# Mutating an antibody Fv against dihydrodipicolinate reductase

The target is dihydrodipicolinate reductase from Enterobacterales, possibly a single domain of it: MELAGKVKTANGYAHVSVEASFSRSVHGEQVEFLVTRSMNDHHLVVTHKLSGRMVCPIDFLATALEGAELAGRKALDSFLFGVGEKRFIDAVSRSTAS

The starting Fv, with its heavy chain (HC) and light chain (LC) each numbered sequentially: VH: EVQLQQSGVELVRAGSSVKMSCKASGYTFTDYRMNWVKQRPGQGLEWIGYNYPGNGETTYNEKFKGKTTLTVDKSSNTAYMQLRSLTSEDSAVYFCARSEYDDGNNYFDYWGQGTTLTVSS VL: DIQMTQIPSSLSASLGDRVSISCRASQDILDFVNWYQQKPDGTIKLLIYFASELQSGVPSRFSGSGSGTDYSLTISNLEQEDIATYFCQQTAHLPFTFGGGTKLEIK

Structure prediction before any mutation:
Amino acid sequence: MELAGKVKTANGYAHVSVEASFSRSVHGEQVEFLVTRSMNDHHLVVTHKLSGRMVCPIDFLATALEGAELAGRKALDSFLFGVGEKRFIDAVSRSTAS
Amino acid sequence: EVQLQQSGVELVRAGSSVKMSCKASGYTFTDYRMNWVKQRPGQGLEWIGYNYPGNGETTYNEKFKGKTTLTVDKSSNTAYMQLRSLTSEDSAVYFCARSEYDDGNNYFDYWGQGTTLTVSS
Amino acid sequence: DIQMTQIPSSLSASLGDRVSISCRASQDILDFVNWYQQKPDGTIKLLIYFASELQSGVPSRFSGSGSGTDYSLTISNLEQEDIATYFCQQTAHLPFTFGGGTKLEIK
Repeated sequence: MELAGKVKTANGYAHVSVEASFSRSVHGEQVEFLVTRSMNDHHLVVTHKLSGRMVCPIDFLATALEGAELAGRKALDSFLFGVGEKRFIDAVSRSTAS
Repeated sequence: EVQLQQSGVELVRAGSSVKMSCKASGYTFTDYRMNWVKQRPGQGLEWIGYNYPGNGETTYNEKFKGKTTLTVDKSSNTAYMQLRSLTSEDSAVYFCARSEYDDGNNYFDYWGQGTTLTVSS
Repeated sequence: DIQMTQIPSSLSASLGDRVSISCRASQDILDFVNWYQQKPDGTIKLLIYFASELQSGVPSRFSGSGSGTDYSLTISNLEQEDIATYFCQQTAHLPFTFGGGTKLEIK
């Protein structure tokens, strides 16, 4: 079942199709993620569920070959390796702590 | 004291190649990535890529893949950048700058003094 | 590639002034923003990393703020030595990209 959702953009929130959801341990915390598709250009991204913030893009070929959840998990793994799990938690915690 | 000492000014002809160096001291060379950055006169900065001497990883900005080769020599704590098929577009100051490998600390905390490359026809 | 739009491209201010330099990313970069100072002699040093963390040895009159797509560097109590060009940089996604720079002059 596909669920509609919203993601945060520079100009407010945009409507998206939720293609998958999953959780992952990040720096010792369980964090919820969505795989979201823009209704406008059908671009797929990993979205941080609690904040609605875009995290990283997902290759459309990977999605077609492996499905949305696995492609999203792999894209997220690569992103977190690049920026660091602690720094990621710090960034998203700032945005939700208001 | 961390220092990155770059090789001297290069004046080269179009169509040739050049290889410049960045010698590191004051830290464990294999624990950090070495980044390279291009700055044309009066312009902004462009990231070229990095080596990680610890495992041999090399990552390029796609824009520079056909132009550059990044290498390291662990025995001399020296990073190298080779530019090939030189044109006037390659005339610039080139910097090396280190960043940590792990934990996502991709900020460039120490920079070399820059190497000026001038490509003549 | 993530575009980093830096404004203003140049500014002129007086000793003791407070100035701010803006950097806007083309997408959310999750606070992975660094600020660098390039002195007139061409040397570059890190000022701020992870949006707001002050690098060791950098005067506290430098500060960084922002989140999401909008970030700024603030210099309070301007001093003569602050004559430089300032650059923002994102490191959330490859390739790493820089803003166009802000040339600061003290009048």

All structures and binding effects described here are predicted by computation, and none is measured.

## Trial 1

The HC Y101H, LC F96Y variant is predicted to bind about as well as the starting design, which remains the baseline. HC Y101, in CDR-H3, only grazes target F81, and histidine makes no steady contact. LC position 96, in CDR-L3, has no lasting hold on the target with either ring. There is apparently little here to lose.

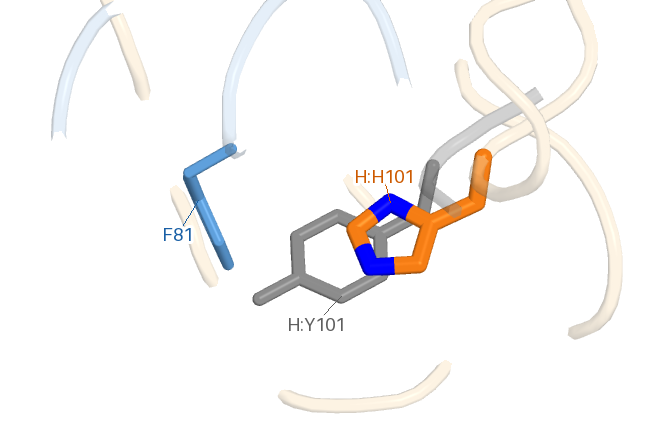
HC Y101H near target F81, with the old side chain in gray, the new one in orange and the target in blue. The close-ups each come from a single predicted structure, whose polar contacts are dashed; some don't hold up in repeat predictions, and the text doesn't count them.

## Trial 2

HC N105E with LC F50L greatly destabilizes the modelled complex. In the baseline, HC N105 hydrogen-bonds to target R87, while LC F50 in CDR-L2 lies against target R87, D90, A91 and R94 on a helix. The variant cannot be placed reliably. Leucine may cover that surface less well than a flat ring, though the glutamate could also be responsible.

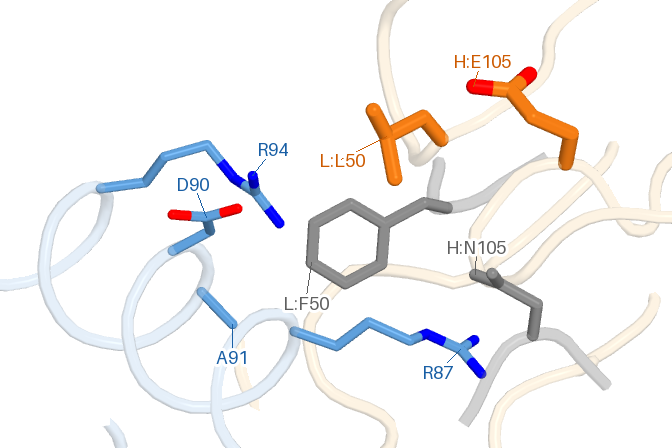
LC F50L and HC N105E with target R87, D90, A91 and R94.

## Trial 3

The predicted effect of HC G104F, LC D28T and LC L30R on affinity is strongly detrimental. No dependable binding geometry emerges, and each mutation is suspect. HC G104 skims target G82, V83 and G84, where a ring may not fit. In CDR-L1, threonine cannot keep the salt bridge from D28 to target R53, and arginine puts a charge where L30 meets target F79 and F88.

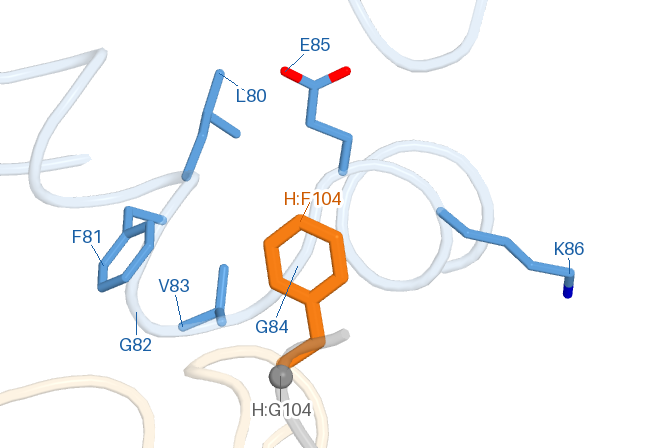
HC G104F, overlaid on the baseline pose, beside target residues L80 to K86.

## Trial 4

Between the baseline and the LC Y49D, S52R variant, the better predicted binder is the variant. Framework residue LC Y49 only brushes target R87, whereas aspartate forms a salt bridge with it. LC R52 rests against target R94, which serine hardly reached, and LC F50 loses its contact there. Since R52 brings like charges together, the salt bridge is the likelier source of the gain. Both mutations enter the baseline.

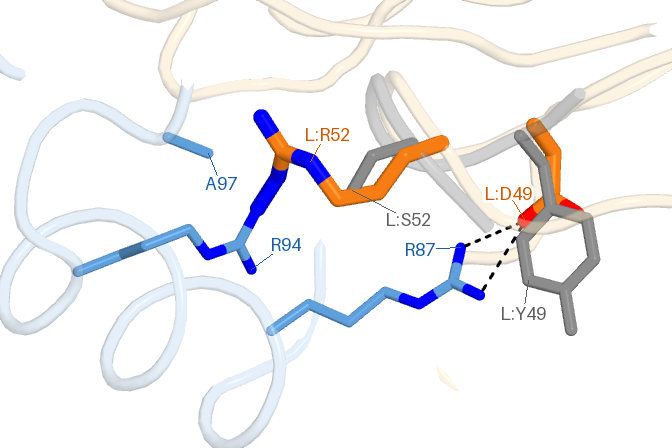
LC S52R and Y49D with target R87, R94 and A97.

## Trial 5

With LC L30D and D31F, interaction with the target is predicted to be heavily disfavoured. The model finds no convincing arrangement. The pair inverts the chemistry of this part of CDR-L1: a charge replaces the leucine against target F79 and F88, and a ring replaces the aspartate that touches target A91 and pairs with R94. Either mismatch could be enough.

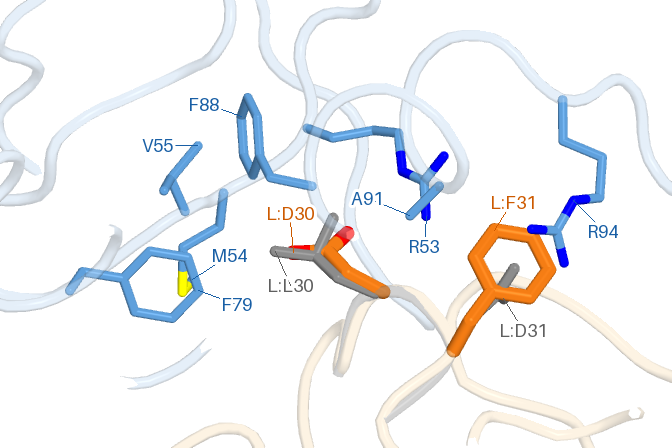
LC L30D and D31F, overlaid on the baseline pose, with target residues including F79, F88, A91 and R94.

## Trial 6

According to the prediction, the HC G104I, LC D31N variant binds far worse than the baseline. Its position on the target is uncertain. Asparagine keeps the size of LC D31 but lacks the charge for a salt bridge to target R94. Isoleucine, branched close to the backbone, may also crowd CDR-H3 against target G82 to G84.

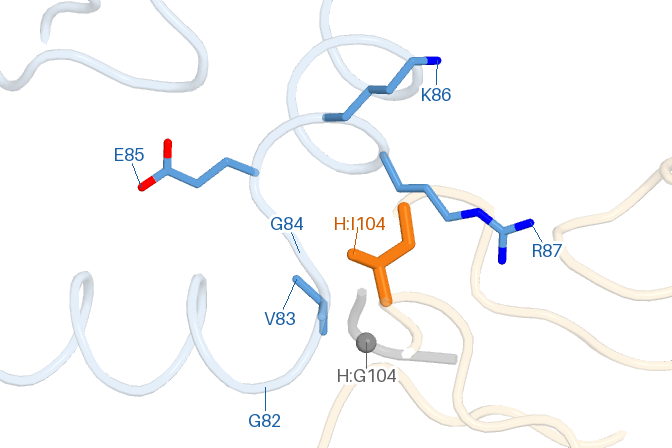
HC G104I, overlaid on the baseline pose, beside target residues G82 to R87.

## Trial 7

Combining HC N106V with LC D31I sharply destabilizes the predicted complex. In the baseline, HC N106 hydrogen-bonds to the backbone of target G82, and LC D31 pairs with target R94. Hydrocarbon side chains can do neither job, which may explain why the variant has no trustworthy placement.

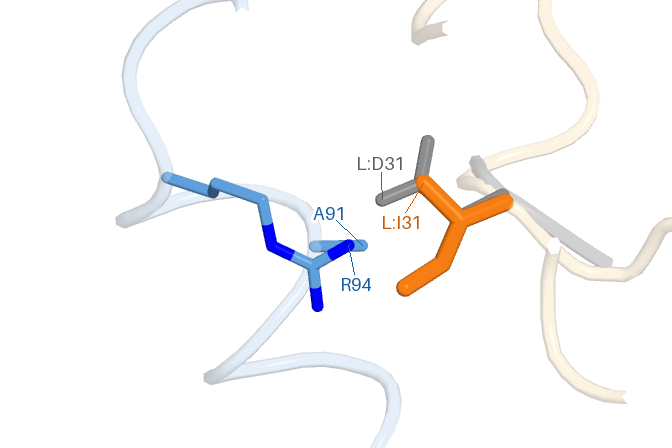
LC D31I, overlaid on the baseline pose, with target A91 and R94.

## Trial 8

For LC L30A with F50M, the expected effect on affinity is severely detrimental. The bound geometry is unresolved. Alanine is probably too short to reach target F79 and F88, and flexible methionine replaces the ring lying across target R87, D90 and A91. Both side chains remain hydrophobic, which suggests that size and shape matter too.

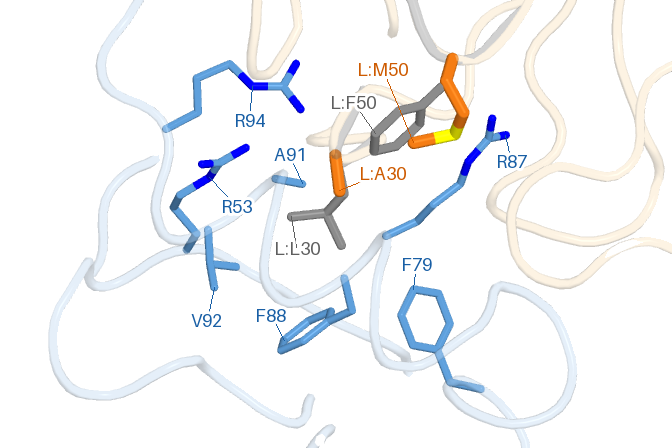
LC L30A and F50M, overlaid on the baseline pose, with target residues including F79, R87, F88 and A91.

## Trial 9

Of the baseline and the HC N106H, LC R52D variant, the baseline is by far the better predicted binder. Charge alone would favour aspartate beside target R94, yet the variant cannot be placed with confidence. Histidine may disrupt the hydrogen bond from HC N106 to target G82, or another acid may sit poorly near LC D31 and E53. The contacts do not settle it.

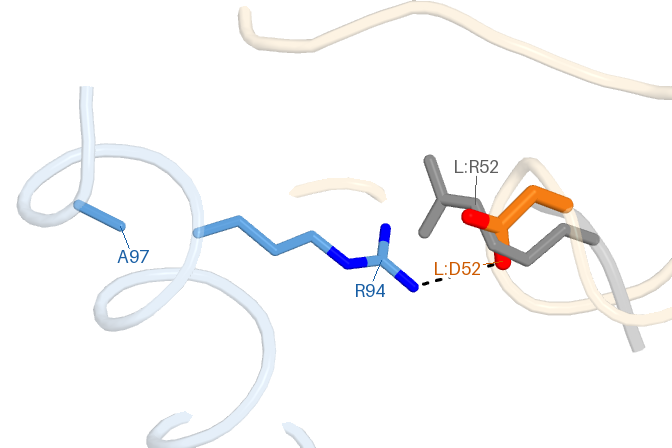
LC R52D with target R94 and A97.

## Trial 10

Under HC G104W, HC Y107E and LC E53Q, the modelled interaction is strongly disfavoured. No reliable complex is obtained. HC Y107 and LC E53 only graze target R87 in the baseline, so they have little direct contact to lose. Tryptophan is the third bulky hydrophobic replacement for HC G104 to accompany a large loss, hinting at limited room beside target G82 to G84.

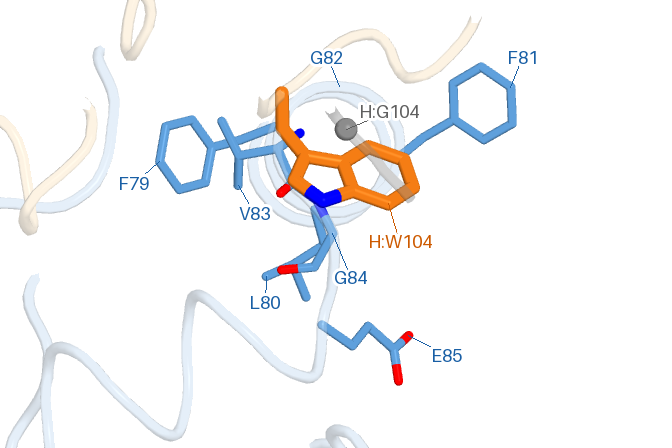
HC G104W, overlaid on the baseline pose, beside target residues F79 to E85.

## Trial 11

The LC D31Q, F32L, H93W variant is predicted to bind much more weakly than the baseline. Its placement is doubtful, and all three mutations alter established contacts. LC D31 pairs with target R94, and LC F32 sits against target V83 and R87. LC H93 in CDR-L3 touches target C56 and F79 and hydrogen-bonds to the V55 backbone. The loss cannot be assigned to any one of them.

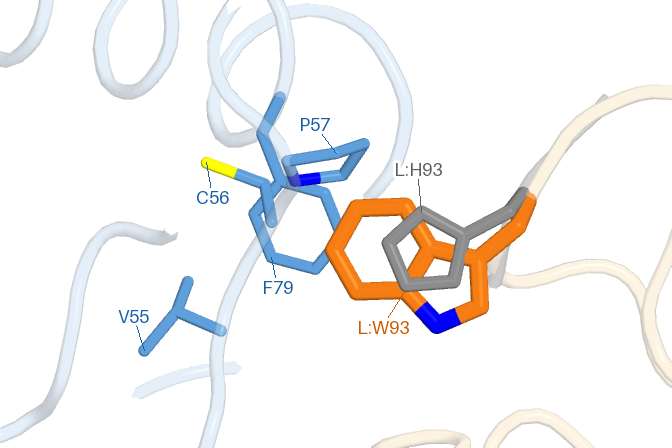
LC H93W, overlaid on the baseline pose, with target V55, C56, P57 and F79.

## Trial 12

HC G104N with LC R52S and T91S leaves the predicted stability of the complex about unchanged, so the baseline stands. HC N104 contacts target F81 and G82 and hydrogen-bonds to the F81 backbone, so glycine is not obligatory. LC S52 gives up most of the contact with target R94, and LC position 91 still just brushes target V83. R52 looks dispensable, although the asparagine could be compensating.

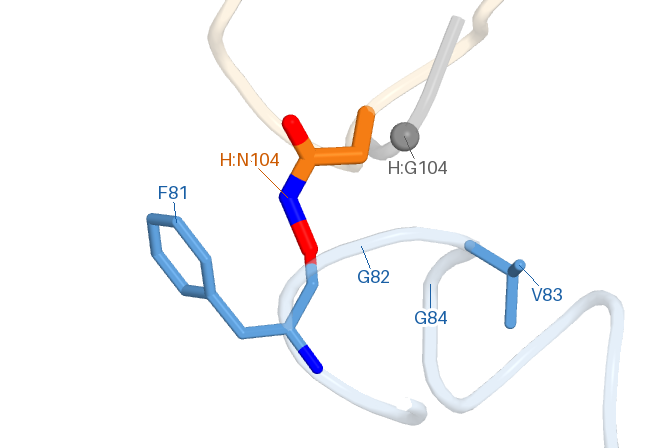
HC G104N with target F81, G82, V83 and G84.

## Trial 13

The computed effect of LC D28S with D31E on affinity is highly detrimental. The model settles on no clear geometry. Serine removes the salt bridge to target R53. Glutamate keeps the charge facing target R94, but its extra methylene may misplace the carboxylate. Every replacement of LC D31 so far accompanies a large loss, though always alongside another mutation.

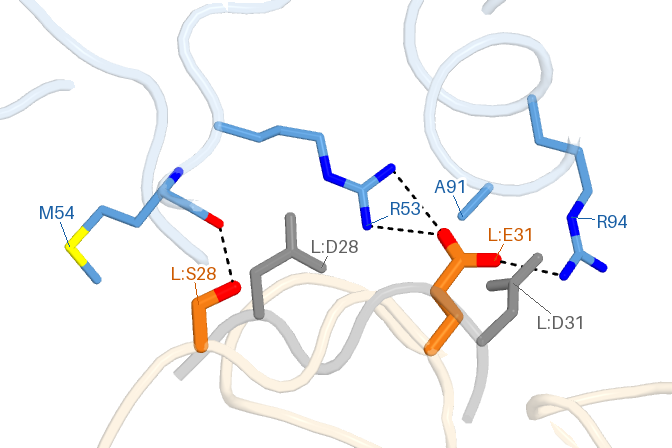
LC D31E and D28S with target R53, M54, A91 and R94.

## Trial 14

Between the baseline and the HC N106Y, HC Y107P, LC H93Y variant, the prediction favours neither, and the baseline is kept. HC Y106 trades the hydrogen bond to target G82 for contact with R87, which HC P107 still only grazes. LC Y93 keeps the V55 backbone bond and F79 contact, and leans on target V55 instead of C56. Meanwhile HC N105 gains a backbone hydrogen bond to target G82, and LC E53 a salt bridge to R87. Gains and losses seem to balance.

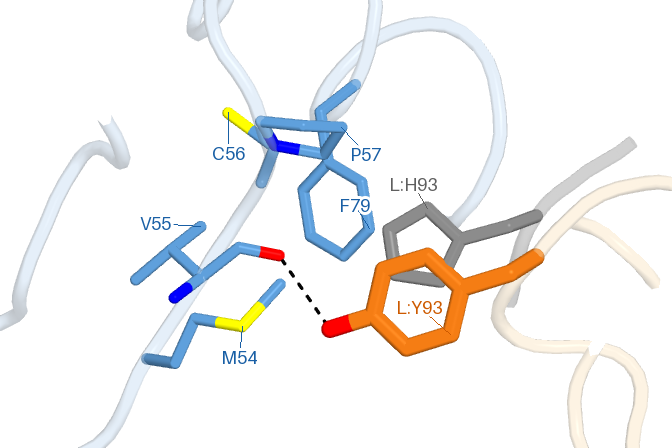
LC H93Y with target M54, V55, C56, P57 and F79.

## Trial 15

With HC D103E and LC T91D, interaction with the target is predicted to be favoured, and the variant becomes the baseline. Before and after, HC position 103 only skims target V83 and G84, and LC position 91 only skims V83. The contacts do not explain the improvement.

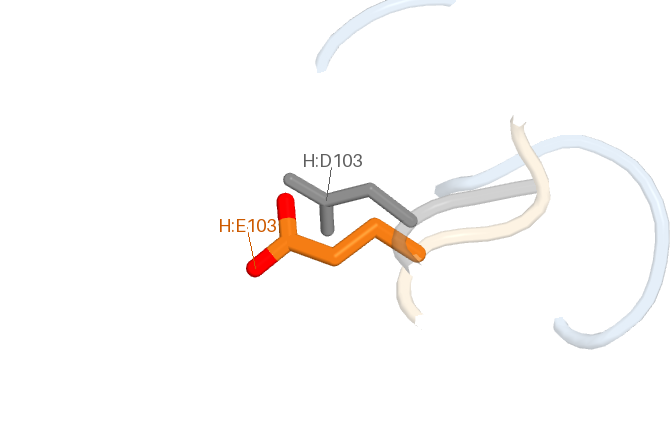
HC D103E, with no target residue close enough to be drawn.

## Trial 16

According to the prediction, the LC F32S, V33F variant binds far worse than the baseline. Serine loses the ring's contact with target R87 and scarcely reaches V83. LC F33, like the valine before it, makes no steady contact. New contacts from LC L30 to target V55, and from LC S67 to target R94 and the S95 backbone, suggest that the Fv shifts. Losing F32 is a plausible cause, though F33 could also distort the loop.

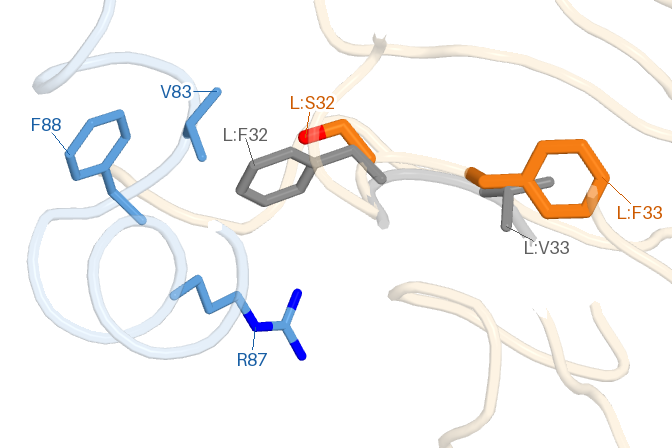
LC F32S and V33F with target V83, R87 and F88.

## Trial 17

Together, LC L30F, D91V and L94K stabilize the modelled complex, and all three enter the baseline. LC L30 touched target F79 and F88. Phenylalanine leaves F79 but spans strand residues R53, M54 and V55 and helix residues F88 and V92. LC F32 also gains target F88, and LC H93 regains its bond to the V55 backbone. LC V91 only brushes target V83 and LC K94 has no steady contact, so the broader packing of F30 is the likeliest explanation, though it is not tested alone.

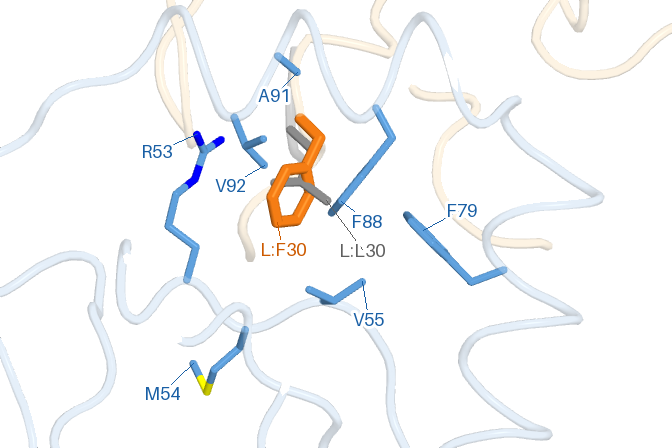
LC L30F with target R53, M54, V55, F79, F88, A91 and V92.

## Trial 18

For LC F30W with D49Q, essentially no effect on affinity is expected, so the baseline stays. Tryptophan fills much the same site, adding target H48 and A91 and hydrogen-bonding to the M54 backbone. Glutamine loses the salt bridge to target R87. Nearby, LC F50 recovers contact with target R94 and LC D31 loses A91. A gain at position 30 may offset a loss at 49, or both may be neutral.

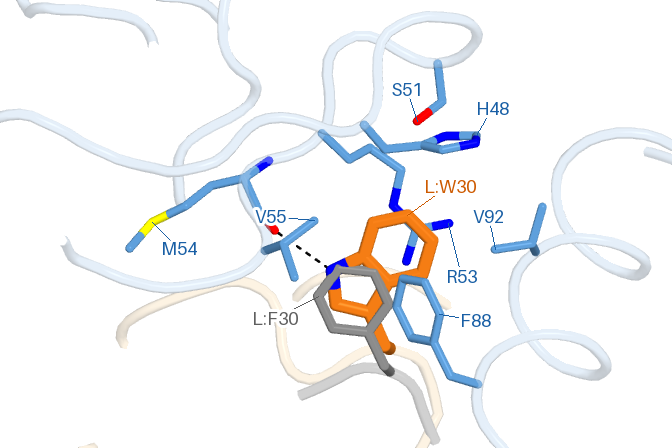
LC F30W with target H48, S51, R53, M54, V55, F88 and V92.

## The final design and what the target wants

The best design comes from trial 17 and carries HC D103E with LC L30F, Y49D, S52R, T91V and L94K. It is predicted to bind far better than the start, with a confidently modelled interface.

Its sequence is: VH: EVQLQQSGVELVRAGSSVKMSCKASGYTFTDYRMNWVKQRPGQGLEWIGYNYPGNGETTYNEKFKGKTTLTVDKSSNTAYMQLRSLTSEDSAVYFCARSEYDEGNNYFDYWGQGTTLTVSS VL: DIQMTQIPSSLSASLGDRVSISCRASQDIFDFVNWYQQKPDGTIKLLIDFARELQSGVPSRFSGSGSGTDYSLTISNLEQEDIATYFCQQVAHKPFTFGGGTKLEIK

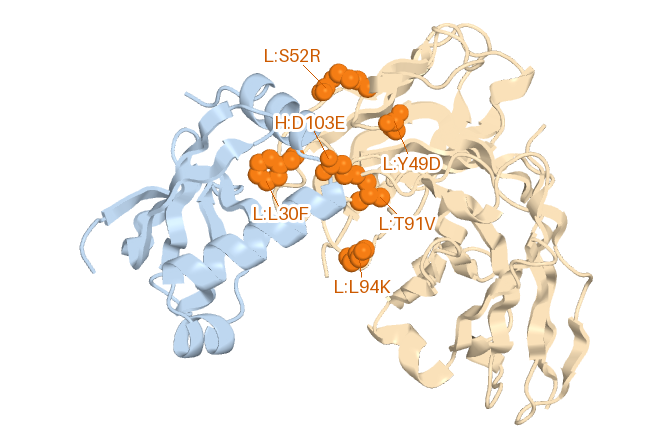
The whole final complex, with the target in pale blue, the binder in pale orange and side chains that differ from the start as orange spheres.

The predictions favour an interface carried mainly by the light chain. LC position 30 suits a large hydrophobic side chain, preferably aromatic, between target V55, F88 and V92. Phenylalanines at LC 32 and 50 cover the helix around target R87. At LC 93, histidine or tyrosine can touch target F79 and hydrogen-bond to the V55 backbone.

Around these rings, the predictions favour aspartates facing the target's arginines: LC D28 for R53, LC D31 for R94 and, less certainly, LC D49 for R87. CDR-H3 adds hydrogen bonds, from the HC G104 backbone to target V83 and R87, and from HC N106 to the G82 backbone.

The changes to avoid are small or charged residues at LC 30, loss of the ring at LC 32 or 50, replacement of LC D28 or D31, and bulky hydrophobic residues at HC 104, where glycine or asparagine fits. Every trial combines mutations, so these preferences are inferred from recurring patterns in the predictions.